# Variants of a minibinder against ferrous iron transport protein A

The target is ferrous iron transport protein A from Alteromonadaceae.

Target sequence: MSLDEIATGQKAQILSLNGLPRTMRKKLMSLGILPNTTLTIVRRAPLGDPIQVSAPGINLALSNGQAKAIEVDSL

Starting binder sequence: DDVDVEDSENDVYVYTQAEFEEAQRLLAEVIALKRNSGKDKKARKKIRRIMRYLRRYNPSYYRIAKKFLAQ

This is the structural model for those sequences.
């Protein structure tokens, strides 16, 4: 399933970043966001985008399009 | 959109929890001002101030606020 399908407050484990453009994939990996990293959906902005996503030591803003490109397992 | 918001859509942005909370509040305020008082001069002025802030300090929230205002 994709990260955009995970409900606010829920956790997901990254299976693959291969759906992202190479530049963005490399940037996430440089921040420590890798396959097997656990993410938490912290909140969605009032219009549903951007999504605040938490990983160890870091908070990211992702668009719905970016979240759709991240393959995850729900936890 | 005729103005490119490419940097916010084609990049990954990192913010502190406090930065997320402020941007959340400001976006909610822009929505409320537009919906409730969108023709009022004071409301338009406040929206412009908020949009200048978001453009500089939170491109991710700026992008969605701009799309909302363009509707």
């Amino acid at each position: 399933m994709s990260l955009d399908e995970i409900a606010t407050g829920q956790k997901a484990q990254i299976l693959s970043l291969n759906g992202l453009p190479r530049t963005m994939r490399k940037k996430l990996m440089s921040l420590g966001i890798l396959p097997n990293t656990t993410l938490t959906i912290v909140r969605r902005a009032p219009l549903g985008d951007p999504i605040q996503v938490s990983a160890p030591g870091i908070n990211l803003a992702l668009s719905n399009g970016q979240a759709k490109a991240i393959e995850v397992d729900s936890l | 959109d005729d103005v490119d918001v490419e940097d916010s859509e084609n990049d990954v942005y990192v913010y502190t929890q406090a930065e997320f909370e402020e941007a959340q509040r400001l976006l909610a305020e822009v929505i409320a001002l537009k919906r409730n008082s969108g023709k009022d001069k004071k409301a338009r002025k406040k929206i412009r101030r908020i949009m200048r802030y978001l453009r500089r300090y939170n491109p991710s929230y700026y992008r969605i606020a701009k799309k909302f205002l363009a509707q």

All structures and binding effects described here are computed predictions, not measurements.

## The binder's loop and strand

The first variant carries Asp11Tyr. In the starting binder, the loop residue Asp11 forms a salt bridge with target Lys27 and a backbone hydrogen bond to target Gln66. Predicted affinity falls sharply, and the starting binder remains the parent sequence. No reliable bound structure emerges, plausibly because tyrosine removes the charge pairing and adds a bulky ring.

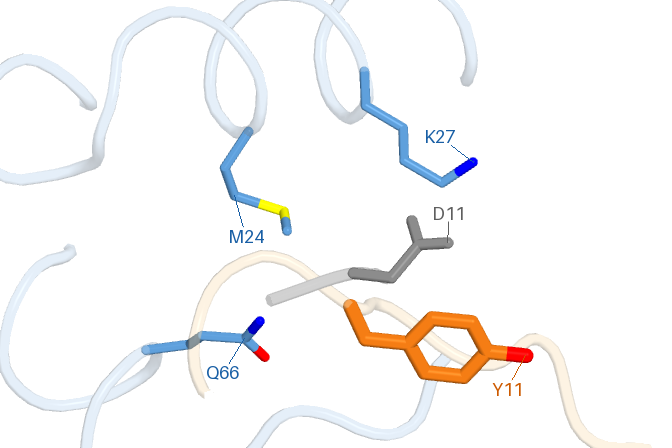
Asp11Tyr near target Met24, Lys27 and Gln66, with the old side chain in gray, the new one in orange and target residues in blue. In every panel, a dashed line is a polar contact in that particular model; the text goes by what most predictions agree on, which may be fewer bonds.

Val14His and Tyr15Ser together alter the binder's strand. Val14 rests against target Ile58, while Tyr15 pairs backbone to backbone with target Asn59 and touches target Ala61. The variant is expected to be a much weaker binder and cannot be placed with confidence. Losing nonpolar surface may undermine the strand pairing, although the two effects cannot be separated.

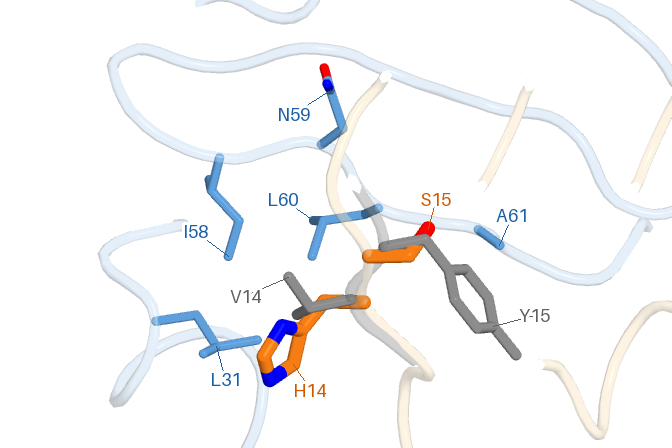
Val14His and Tyr15Ser beside target Leu31 and Ile58 through Ala61.

Tyr15Phe removes only the hydroxyl from the residue lying against target Asn59 and Ala61. Predicted affinity is far lower, and the binding mode becomes uncertain. The contacts do not explain this, since phenylalanine could in principle preserve both the backbone bond and the packing.

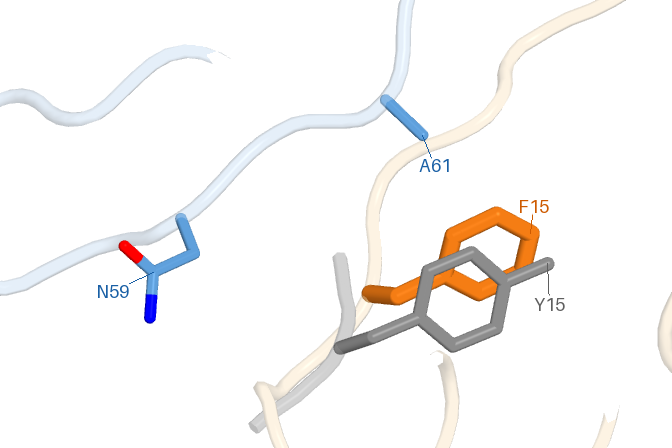
Tyr15Phe with target Asn59 and Ala61.

Tyr15Glu replaces the same ring, which covers target Ala61, with a flexible acid. This variant is far inferior by the score and yields no dependable complex. Glutamate is probably a poor cover for alanine, though the phenylalanine result suggests that the whole tyrosine side chain matters.

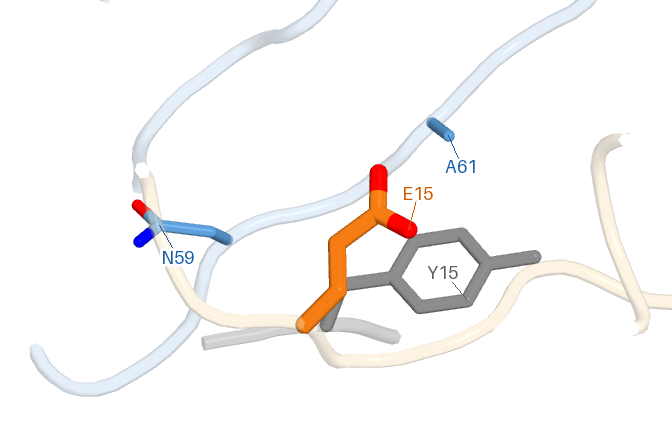
Tyr15Glu with target Asn59 and Ala61.

## The salt bridges and nonpolar contacts

Asp11Ser and Arg63Glu change two charged binder residues, which pair with target Lys27 and Asp49, respectively. Predicted affinity falls steeply, leaving no well-defined bound arrangement. Serine gives up one charge pair and glutamate would face another acid, so either swap could be responsible.

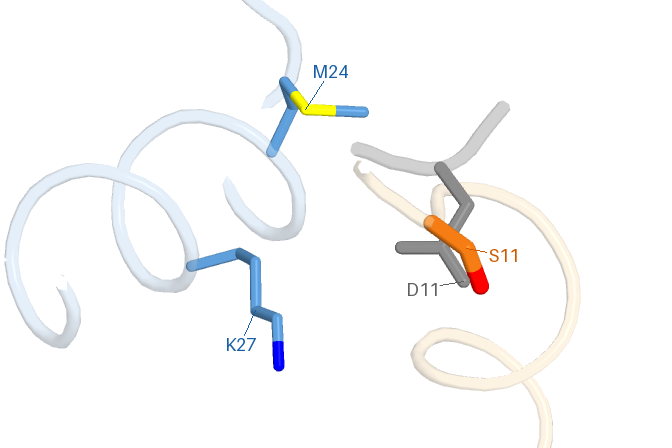
The Asp11Ser swap near target Met24 and Lys27.

Phe20Asn alters the binder's second helix, where the phenyl ring lies across target Gln52, Asn59, Leu60 and Ala61. A much weaker binder is expected, and its position on the target is unresolved. A small amide probably cannot cover this broad patch of the target's strands.

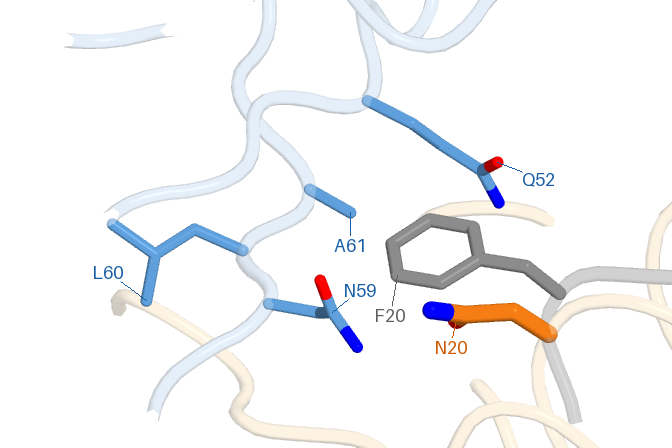
Phe20Asn facing target Gln52, Asn59, Leu60 and Ala61.

Ile64Val trims a residue in the binder's fourth helix that contacts target Leu47 and Asp49. Predicted affinity rises, and this variant becomes the parent sequence. Val64 keeps both neighbors and adds target Pro50, while binder Glu9 gains contact with target Ser63. The smaller nonpolar side chain may let the helix settle more snugly against the target loop.

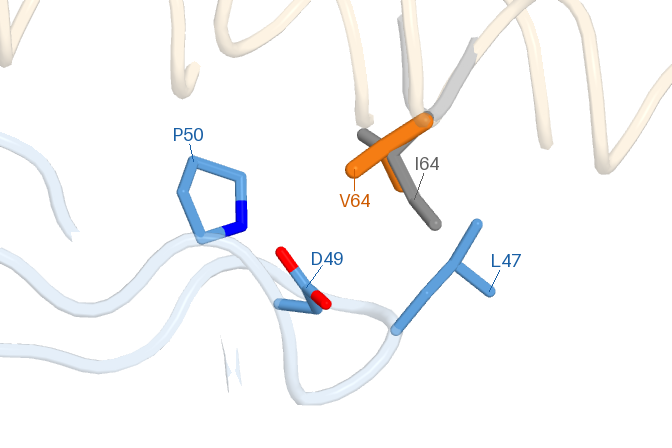
Ile64Val against target Leu47, Asp49 and Pro50.

Val12Arg changes a binder loop residue that nestles against Met24, Lys27 and Leu28 of a target helix. Predicted affinity is lower than for the parent sequence. Arg12 finds no lasting partner. Binder Tyr13 gains contact with target Lys27, but binder Glu9 and Asp11 lose their backbone bonds to target Gln66, and Glu9 also leaves target Ser63. A long, charged side chain seems to fit this largely nonpolar site poorly and to displace the loop.

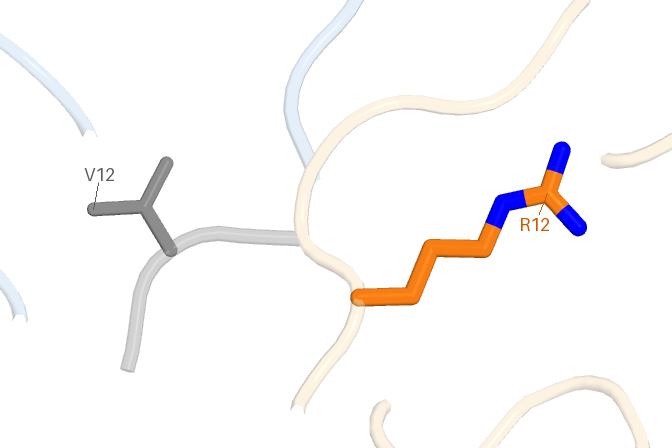
Val12Arg with the old binder laid onto the new pose, where no target residue is near enough to draw.

Val12Asp puts an acid at the same site, where valine touches target Met24, Lys27 and Leu28. The variant is far inferior by the score, with no trustworthy model of the complex. Despite the nearby lysine, stripping water from a carboxylate beside methionine and leucine is probably too costly.

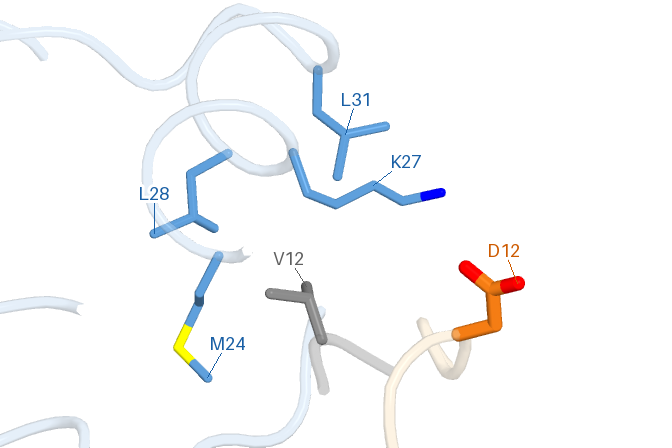
Val12Asp laid onto the earlier design's pose, beside target Met24, Lys27, Leu28 and Leu31.

Arg63Ala shortens the binder residue that forms a salt bridge with target Asp49. Predicted affinity falls. Ala63 makes no persistent contact, and binder Glu9 loses its hold on target Ser63 and Gln66. The charge pair likely helps to orient the binder in this parent sequence.

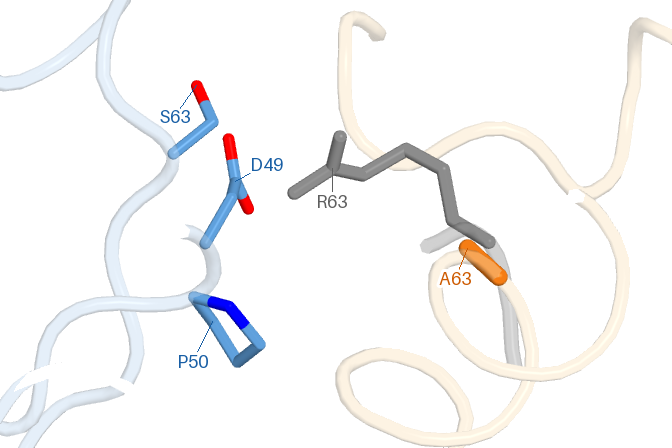
Arg63Ala near target Asp49, Pro50 and Ser63.

## The second helix and the loop at position 11

Phe20Ile substitutes a branched aliphatic side chain for the ring spanning target Gln52, Asn59, Leu60 and Ala61. The variant is expected to be a weaker binder. Ile20 still reaches Gln52 and Asn59 but misses Leu60 and Ala61, and binder Ser60 loses contact with target Pro50. Nonpolar character alone appears insufficient without the ring's reach.

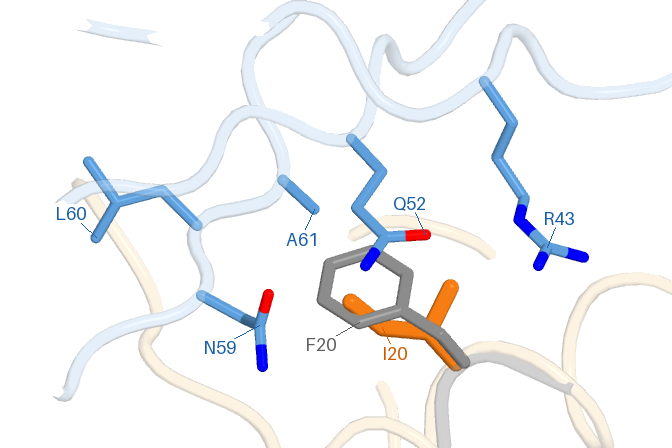
Phe20Ile among target Arg43, Gln52, Asn59, Leu60 and Ala61.

Leu27Ile moves the branch point of a binder side chain that leans on target Pro46. Predicted affinity is much lower. Ile27 still touches Pro46, so the contacts do not account for the drop. One possibility is that branching next to the backbone suits this helical position poorly.

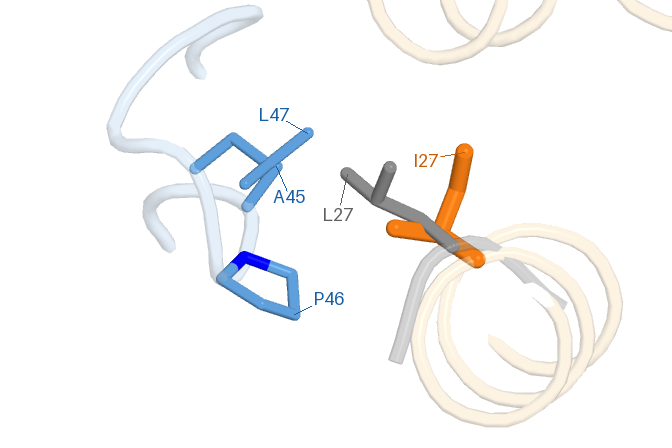
Leu27Ile beside target Ala45, Pro46 and Leu47.

Gln24Trp enlarges a binder residue that, in the parent sequence, lies against target Arg43 and Pro46. The variant is superior by the score, and the swap is carried forward with Ile64Val. Trp24 retains both contacts, adds target Ala45 and forms a hydrogen bond to the backbone of target Arg44, as Gln24 does in the starting binder. The indole probably suits this stretch because it combines a broad face with a hydrogen bond donor.

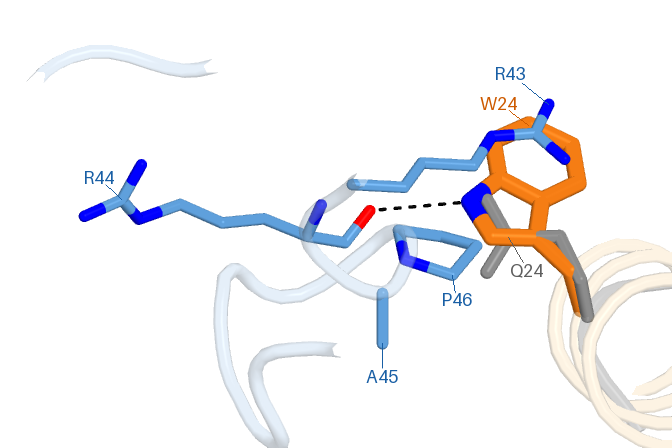
Gln24Trp along target Arg43, Arg44, Ala45 and Pro46.

Asp11Glu lengthens the binder acid paired with target Lys27 by one methylene group. Predicted affinity falls relative to the new parent sequence. The salt bridge persists, leaving the cause unclear, although a more flexible side chain may cost more to hold in place.

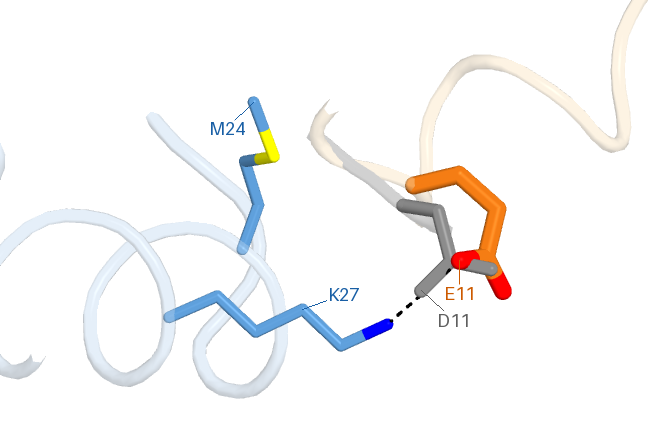
Asp11Glu near target Met24 and Lys27.

Phe20Arg introduces a positive charge where the binder's ring covers target Gln52, Asn59, Leu60 and Ala61. This variant is expected to be a far weaker binder, and no convincing complex is obtained. Together with the asparagine and isoleucine variants, it suggests that the patch needs a side chain that is both broad and nonpolar.

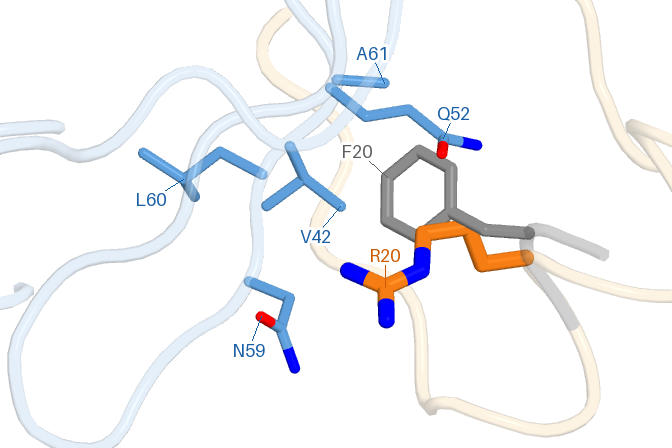
Phe20Arg among target Val42, Gln52, Asn59, Leu60 and Ala61.

## The target's Pro46 to Pro50 loop and adjoining strands

Leu27Gln and Ser60Pro alter the binder's second and fourth helices. Leu27 contacts target Pro46, whereas Ser60 only grazes target Pro50 and Ala61. Predicted affinity is higher, and both swaps enter the parent sequence. Gln27 touches target Pro46 and Leu47 and forms a hydrogen bond to the Leu47 backbone, while Pro60 sits against target Pro50 and Ala61. Binder Ala28 and Ile31 also gain contact with target Pro46, though binder Val64 loses target Pro50. The new hydrogen bond and the compact proline ring may both help, but neither swap is tested alone.

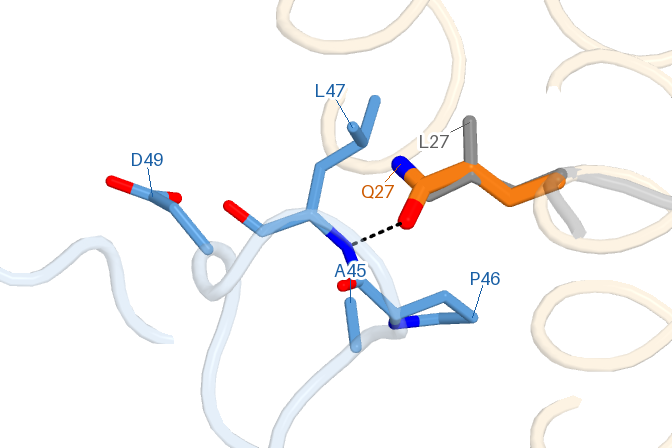
The Leu27Gln swap beside target Ala45, Pro46, Leu47 and Asp49.

Pro60Met and Val64Asn both lie in the binder's fourth helix, where Pro60 meets target Pro50 and Ala61, and Val64 meets target Leu47 and Asp49. By the score, the variant is far inferior. Met60 keeps the proline's partners and extends to target Leu62 and Ser63, and binder Val12 gains target Leu60. Asn64 touches Asp49 and forms hydrogen bonds to its side chain and backbone, but loses Leu47. The added contacts may fail to repay the burial of a polar amide or the loss of proline's rigidity, and the two swaps cannot be judged separately.

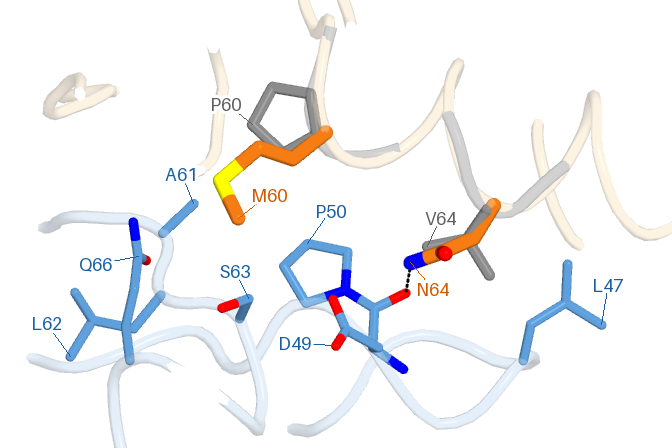
Pro60Met and Val64Asn with target Leu47, Asp49, Pro50 and Ala61 through Ser63.

Gln17Tyr replaces a residue in the binder's second helix that forms a hydrogen bond to target Gln52. Predicted affinity is essentially unchanged, and the parent sequence keeps glutamine. Tyr17 rests on target Asn59 instead, so the new packing may roughly offset the lost bond.

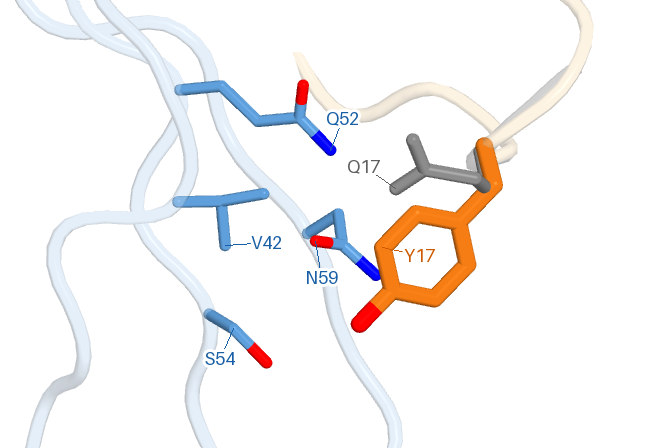
Gln17Tyr near target Val42, Gln52, Ser54 and Asn59.

## The whole interface

The best design in the series combines Gln24Trp, Leu27Gln, Ser60Pro and Ile64Val. Its predicted affinity is far higher than that of the starting binder, and its interface is modelled with confidence.

Final binder sequence: DDVDVEDSENDVYVYTQAEFEEAWRLQAEVIALKRNSGKDKKARKKIRRIMRYLRRYNPPYYRVAKKFLAQ

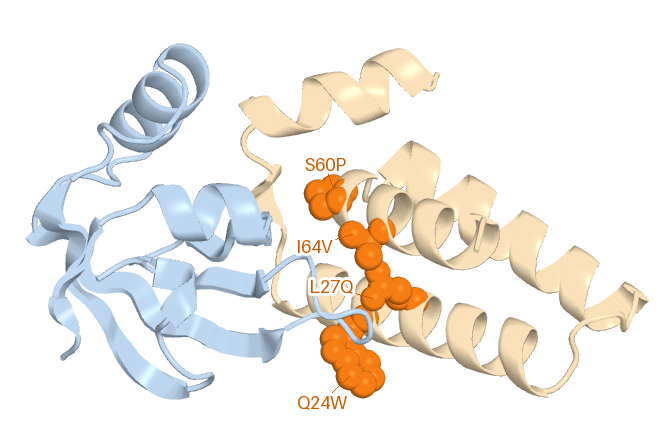
The final complex, with the target in pale blue, the binder in pale orange and side chains that differ from the start as orange spheres.

The predictions favor a binder that pairs a strand with target Asn59 and Ala61 through the backbones of its Tyr15 and Tyr13. Around that strand, they favor tyrosine itself at binder position 15, a small nonpolar residue at 12 against the target helix, and a phenyl ring at 20 across the target's strands. Position 17 accepts either glutamine or tyrosine.

All the retained swaps face the target segment from Arg43 to Pro50. Here the predictions favor a large aromatic hydrogen bond donor at binder position 24, a compact nonpolar side chain at 64, and glutamine at 27 together with proline at 60. Binder Ile31, Tyr61 and Phe68 complete the packing around this loop but are not varied. Binder Asp11 and Arg63 are preferred over the replacements tried, although their salt bridges are not among the final model's contacts.

The predictions disfavor charge at binder position 12, a small or charged replacement for Phe20, isoleucine at 27, and methionine at 60 combined with asparagine at 64. Conservative swaps such as Tyr15Phe and Asp11Glu are also best avoided, since neither chemical similarity nor a preserved contact ensures that predicted affinity is maintained.